# Mutating a nanobody against a RelE/ParE family toxin

Our target is a bacterial RelE/ParE family toxin from a type II toxin-antitoxin system: MQWRVAETRKVEKQLRRLPKNIQLIYRGLCDDIEQGGPTPFGWDSRPLKGYEDHYRITLAKKYRVIIHVVSPSIIVVKVAHRKDVYR

Our starting nanobody, numbered sequentially along the chain, is: EVQLVESGGGLVQPGGSLRLSCAASGFDVDLYAMAWFRQAPGKEREGVSGITGYSDFTYYADSVKGRFTISSDNAKNTVYLQMNSLRPEDTAVYYCARSSSYRSKGLRPEDWAYWGKGTLVTVSS

Backbone model:
Amino acid sequence: MQWRVAETRKVEKQLRRLPKNIQLIYRGLCDDIEQGGPTPFGWDSRPLKGYEDHYRITLAKKYRVIIHVVSPSIIVVKVAHRKDVYR
Amino acid sequence: EVQLVESGGGLVQPGGSLRLSCAASGFDVDLYAMAWFRQAPGKEREGVSGITGYSDFTYYADSVKGRFTISSDNAKNTVYLQMNSLRPEDTAVYYCARSSSYRSKGLRPEDWAYWGKGTLVTVSS
């Protein structure tokens, strides 16, 4: 199955404000999602409570990615520090 | 230069415990996938456990689940393998490995790029 990651313009802005190493790790995540889907091996991906087809994925301890699964697309809806991700 | 130095091997009785350490230099362990492998005499190298520093994810071979725990100490740039309830079949040279990229790797030895020299663990009466 071929998964495709899509980002909103808002998320593209969020990414550019993150530390460079987090941006690189995020790109590795996107590659793994495209090969393995919304819960790719090697990533702490958990269902987002209260939301269908949404997952929260950990980046480098303090950052989070929220995705929405619309098969075969994975839509990245938020990338932020854990303190900000639910705002 | 990437370097991985294992330590903590030794002789232990069945049911005993050991903690292995993998001191890393030349890179930050929390940016890569790290793993422990082992090789018993006459056998192929097999994966034991892995940890991804970039996502705080740990995984284990079925044969060691519940007995072994992988962890890391980023301040010391070191990965650990706590081995409890040791059995004679755990006897092997244990190797630390690092991936070549930020991407996850399974427990197949051919997917790993950098290796330590290993530390011998012998579980015997």
């Amino acid at each position: 199955m071929q998964w495709r990651v899509a980002e909103t313009r808002k998320v593209e802005k969020q990414l550019r404000r993150l530390p460079k190493n987090i941006q690189l790790i995020y790109r590795g995540l996107c590659d793994d999602i495209e090969q393995g889907g919304p819960t790719p091996f090697g990533w702490d991906s958990r269902p987002l409570k209260g939301y269908e087809d949404h997952y929260r994925i950990t980046l480098a301890k303090k950052y989070r990615v929220i995705i929405h699964v619309v098969s075969p697309s994975i839509i990245v809806v938020k990338v932020a520090h854990r303190k900000d991700v639910y705002r | 230069e990437v370097q991985l130095v294992e330590s903590g091997g030794g002789l232990v009785q069945p049911g005993g415990s050991l903690r292995l350490s993998c001191a890393a230099s030349g890179f930050d362990v929390d940016l890569y996938a790290m793993a422990w492998f082992r090789q018993a005499p006459g056998k192929e190298r097999e994966g034991v456990s892995g940890i991804t520093g970039y996502s705080d994810f740990t995984y284990y071979a079925d044969s060691v689940k519940g007995r072994f725990t992988i962890s890391s100490d980023n301040a010391k740039n070191t990965v650990y393998l706590q081995m409890n309830s040791l059995r004679p079949e755990d006897t092997a040279v244990y190797y630390c490995a690092r991936s070549s990229s930020y991407r996850s790797k399974g427990l197949r030895p051919e997917d790993w790029a950098y290796w330590g020299k290993g530390t011998l663990v012998t579980v015997s009466s």

Every structure here is computed, and every effect on binding is read from those models rather than measured.

## T52->I

Predicted affinity for the T52->I variant goes down. In the binder's CDR2, T52 rests against target G42 and hydrogen-bonds to its backbone. Isoleucine has no hydroxyl to make that bond, which may be why the variant cannot be placed reliably. The starting design remains our incumbent, the best so far.

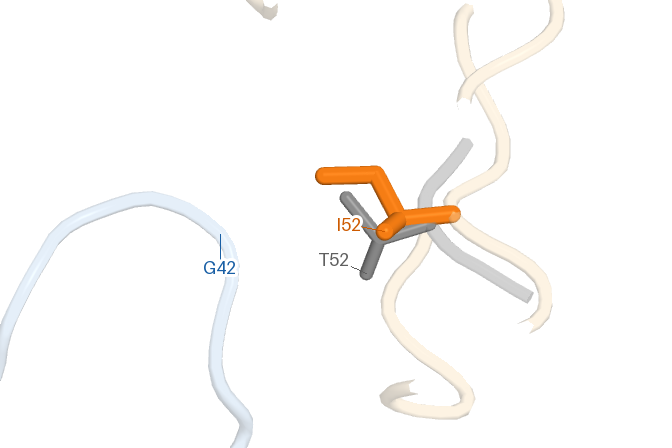
T52->I beside target G42, with the old side chain in gray, the new one in orange and the target's residues in blue. Throughout, dashed lines are the polar contacts of just the one model drawn; the text counts only contacts that most of the models share.

## S55->Y

In this binder, S55->Y sharply reduces predicted binding. This CDR2 serine sits against target W43 and hydrogen-bonds to the backbone of D44 and T58. The new pose is uncertain, but tyrosine holds its hydroxyl much farther out, and its ring probably crowds the site.

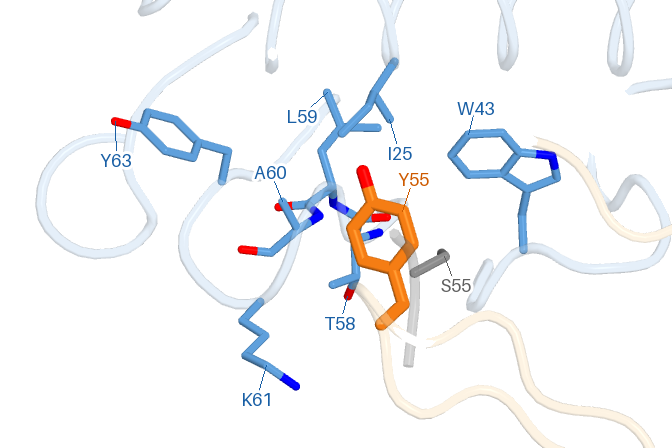
S55->Y, overlaid on the earlier pose, among target residues including W43, T58 and A60.

## D56->G and S104->Y

With D56->G and S104->Y, the modelled complex seems much more loosely bound. In the incumbent, D56 of CDR2 forms a salt bridge with target K61, while S104 of CDR3 hydrogen-bonds to target D32 and the backbone of F41. We remove a charge and add bulk together, and no dependable pose tells us which matters more.

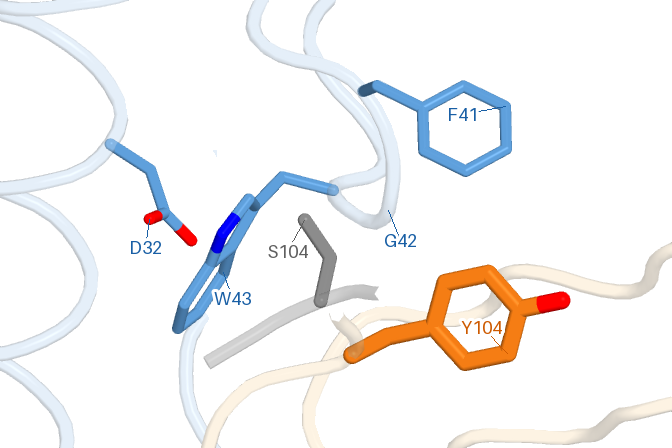
S104->Y with target D32, F41, G42 and W43.

## Y54->F and R103->H

Predicted affinity for the variant with Y54->F and R103->H drops steeply. The binder's Y54 lies against target I25 and W43, and its R103 makes a salt bridge to target D32 and a hydrogen bond to Q35. Phenylalanine keeps the ring, whereas histidine gives up reach and most of the charge. You might suspect the histidine, but the mutations come together and the new contacts are unresolved.

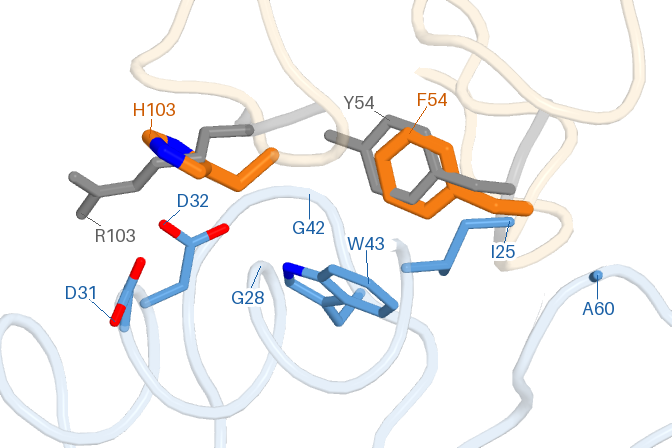
Y54->F and R103->H with target residues including I25, D32 and W43.

## T52->P and F57->V

In this binder, T52->P with F57->V is expected to reduce binding greatly. F57, in CDR2, spreads its ring across target F41, G42 and W43. Valine offers less surface, and proline removes the T52 hydroxyl while constraining the loop. Either could explain why the model finds no convincing fit.

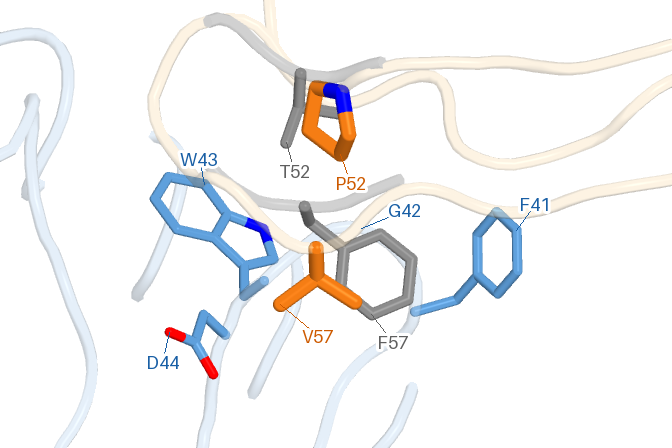
T52->P and F57->V, overlaid on the earlier pose, with target F41 through D44.

## F57->I and Y59->G

With F57->I and Y59->G, the predicted complex seems far looser. Both of these CDR2 rings lean on target F41 in the incumbent. We cannot trust the variant's placement, but a branched side chain and a glycine probably leave much of that aromatic surface uncovered.

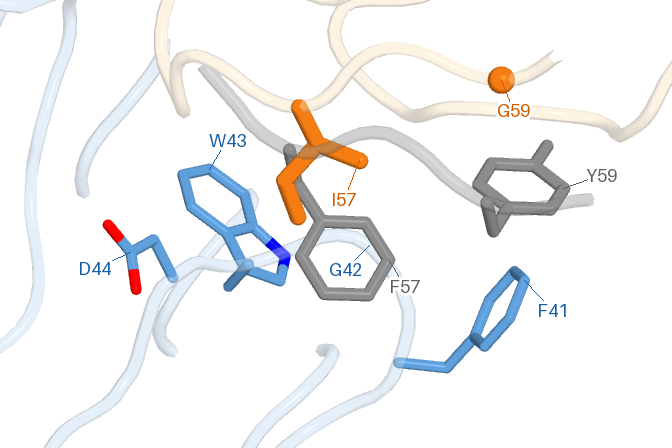
F57->I and Y59->G beside target F41 through D44.

## T52->V

Computed affinity for the T52->V variant goes down. Valine has nearly the shape of threonine, with a methyl in place of the hydroxyl. Although its contacts are uncertain, the comparison suggests that the hydrogen bond to target G42 supplies something shape alone cannot.

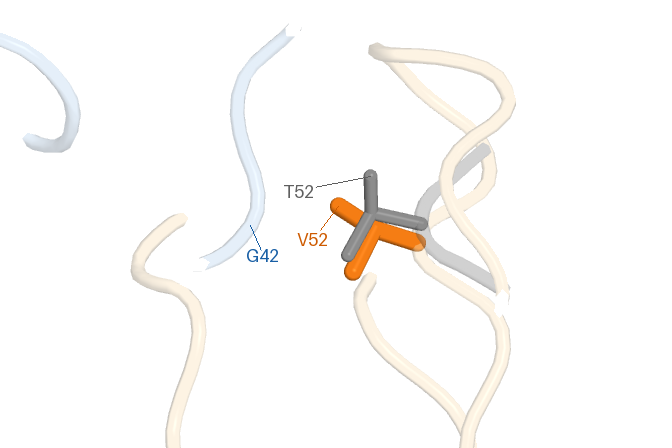
T52->V next to target G42.

## D56->Y

In this binder, D56->Y strongly reduces modelled binding. This time the aspartate changes alone, and the binder has no well-defined pose. The lost salt bridge to target K61 is a plausible cause, though the bulk of tyrosine could also contribute.

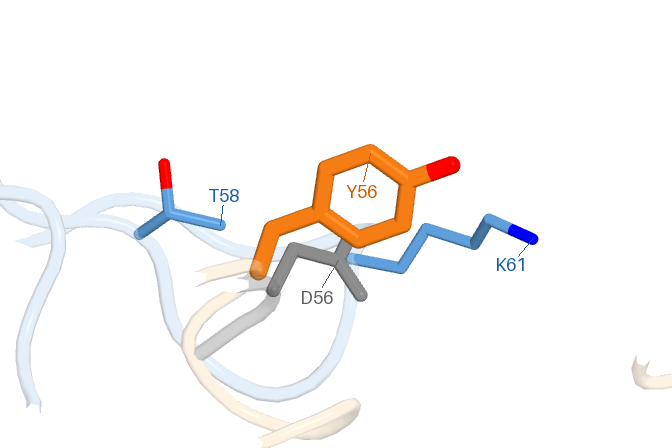
D56->Y with target T58 and K61.

## T52->G and R103->F

With T52->G and R103->F, the computed complex seems much less tightly held. Glycine cannot reproduce the threonine's side-chain bond to target G42, and phenylalanine brings no charge to the target's acidic D31 and D32. Both losses may count, though we have no reliable structure to check.

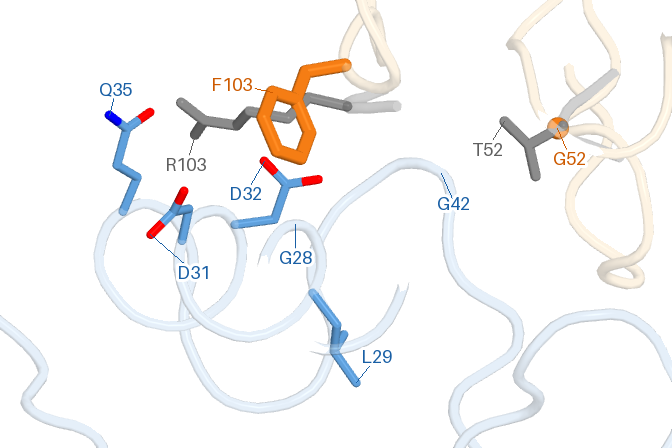
T52->G and R103->F, overlaid on the earlier pose, with target residues including D31, D32 and G42.

## Y54->E and Y102->N

Predicted affinity for the variant with Y54->E and Y102->N falls a long way. The binder's Y54 covers target I25 and W43, and Y102, in CDR3, meets target L24. Where the replacements settle is unclear. A charge against that hydrophobic patch could be costly, but this pair does not isolate it.

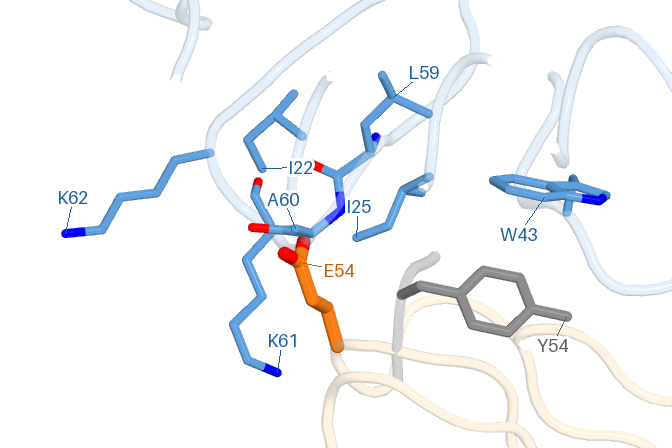
Y54->E, overlaid on the earlier pose, with target residues including I25, W43 and A60.

## D30->E and S104->D

In this binder, D30->E with S104->D greatly boosts predicted binding, and the variant becomes our incumbent. In CDR1, D30 has no consistent partner. Glutamate, one carbon longer, hydrogen-bonds to target N21 and lies against I25 and A60. Meanwhile, binder D104 gives up the serine's bonds to target D32 and F41 and makes no lasting contact.

Other binder residues adjust too. L31 now meets target I25 and K105 meets target F41, while Y102 leaves target L24 and R103 leaves target D31. The glutamate's reach is an attractive explanation, but the rearranged CDR3 contacts may matter as well, so we credit the pair.

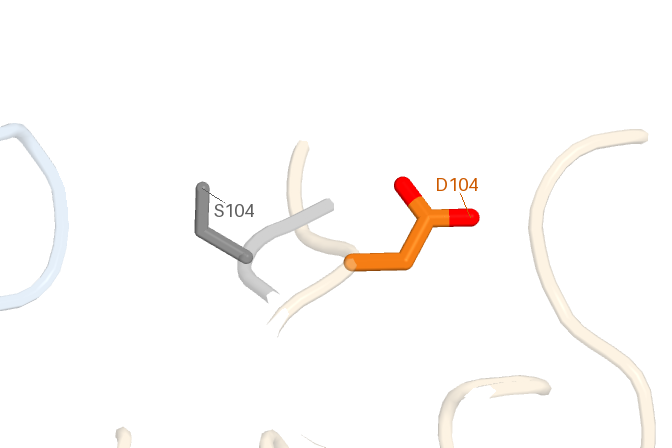
S104->D, with the earlier binder overlaid on the variant's pose and no target residue near enough to draw.

## A33->S and Y102->S

With A33->S and Y102->S, the modelled complex seems more tightly bound, and we carry both forward. Position 33, in CDR1, has no stable target contact before or after. Y102 by now only grazes target G28, and its replacement has no regular partner. The contacts do not explain this gain.

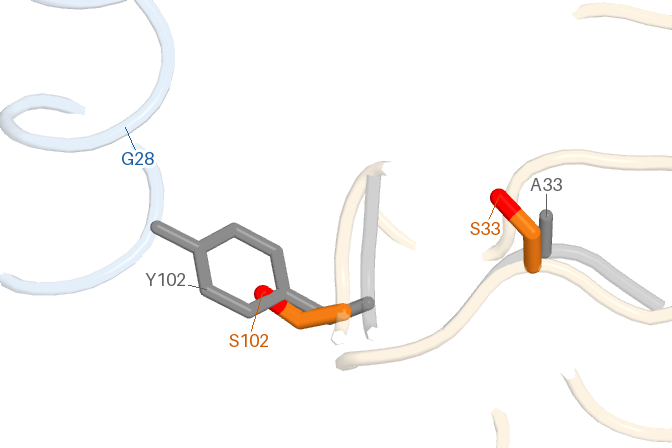
A33->S and Y102->S with target G28.

## E30->D and T52->N

Predicted affinity for the variant with E30->D and T52->N goes down sharply. Shortening E30 may pull it away from target N21 and A60. Asparagine can form hydrogen bonds, but perhaps not with the geometry threonine offers target G42. With the pose in doubt we cannot separate these effects, and the incumbent stands.

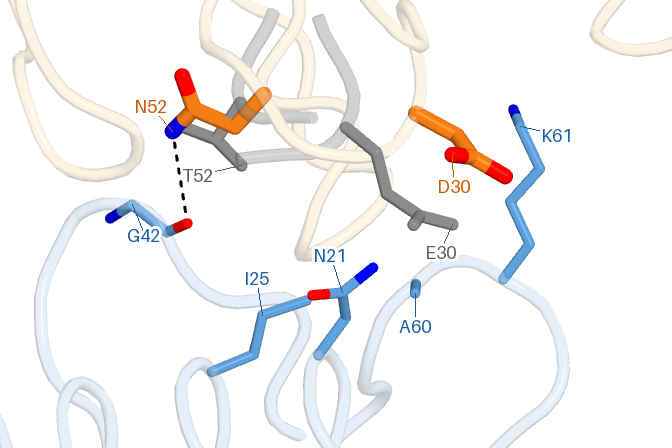
E30->D and T52->N with target residues including N21, G42 and A60.

## G53->H and F57->L

In this binder, G53->H with F57->L is predicted to weaken binding severely. G53, in CDR2, just brushes target A60, and a histidine could crowd or reshape the loop. Leucine stays hydrophobic but lacks the flat face that F57 presents to target F41, G42 and W43. No clear binding arrangement emerges, and we keep neither.

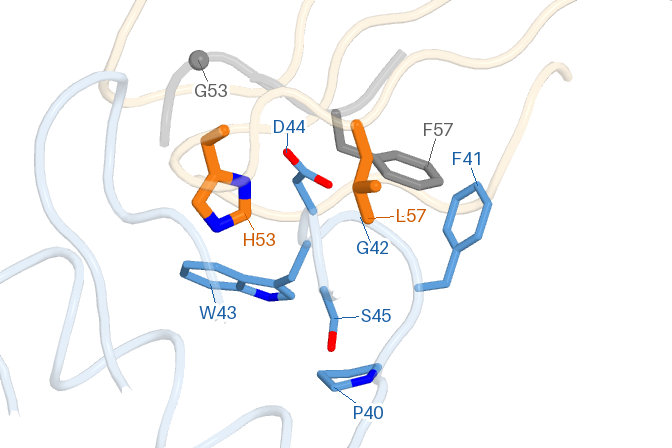
G53->H and F57->L, overlaid on the earlier pose, with target P40 through S45.

## E30->Q and S55->G

With E30->Q and S55->G, the predicted complex seems far more loosely bound. Glutamine loses the charge but could in principle still bond to target N21. Glycine has no hydroxyl for the backbone of target D44 and T58, and it makes the loop more flexible. The variant's position is ambiguous, and either mutation could be responsible.

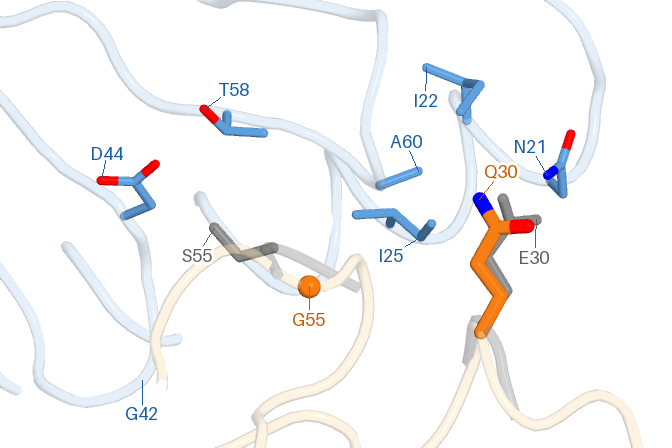
E30->Q and S55->G, overlaid on the earlier pose, with target residues including N21, D44 and T58.

## V29->I

Computed affinity for the V29->I variant goes up, making it the incumbent. Neither side chain at this CDR1 position steadily touches the target, but nearby binder L31 gains a contact with target N21. The extra carbon may therefore act indirectly, by adjusting how the loop sits.

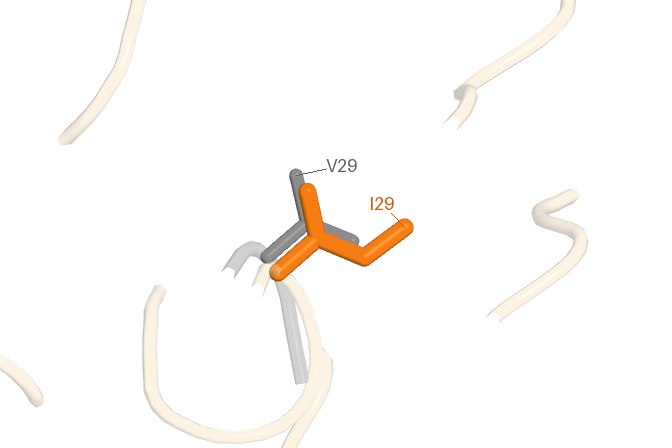
V29->I, with no target residue near enough to draw.

## G53->Y and K105->S

In this binder, G53->Y with K105->S greatly reduces expected binding. The incumbent's K105, in CDR3, forms a salt bridge with target D32, hydrogen-bonds to the backbone of F41 and lies along F41 and G42. Serine is too short to do all that and carries no charge, while tyrosine may strain CDR2. Without a credible new pose, both explanations stay open.

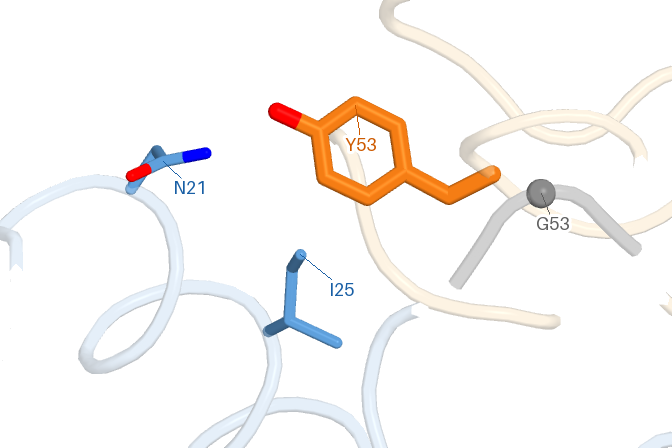
G53->Y with target N21 and I25.

## What this target wants from a binder

Our best design carries V29->I, D30->E, A33->S, Y102->S and S104->D. Its interface is confidently modelled, and its predicted binding is far better than at the start.

Here is its sequence: EVQLVESGGGLVQPGGSLRLSCAASGFDIELYSMAWFRQAPGKEREGVSGITGYSDFTYYADSVKGRFTISSDNAKNTVYLQMNSLRPEDTAVYYCARSSSSRDKGLRPEDWAYWGKGTLVTVSS

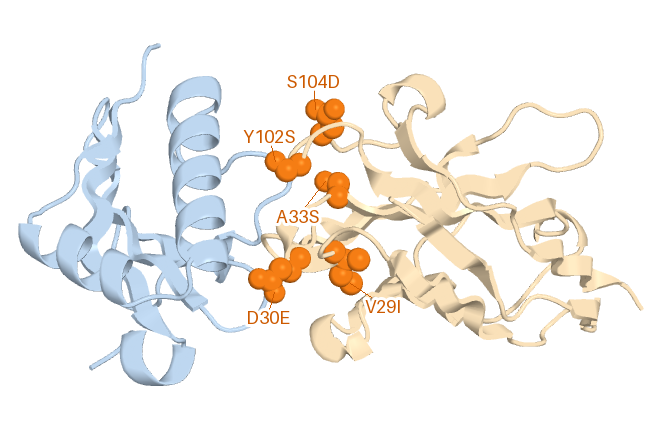
The whole final complex, with the target in pale blue, the binder in pale orange and the side chains that differ from the start as orange spheres.

The predictions favor leaving CDR2 intact. That means small hydroxyl side chains at 52 and 55 for the target's backbone, glycine at 53, and aspartate at 56 for target K61, which the binder's framework S72 also hydrogen-bonds to. Aromatic rings at 54, 57 and 59 cover target I25, F41 and W43. In CDR3, the models favor long, positive R103 and K105 facing target D32. In CDR1, they favor E30 and L31 near target N21 and I25, with isoleucine at 29, while binder positions 33, 102 and 104 need no direct contact.

They disfavor a purely hydrophobic side chain at 52 and a bulky tyrosine at 55 or 56, each of which we see in isolation. Enlarging G53, trimming the CDR2 aromatics or removing those CDR3 positive charges also looks best avoided, though that advice rests on paired mutations.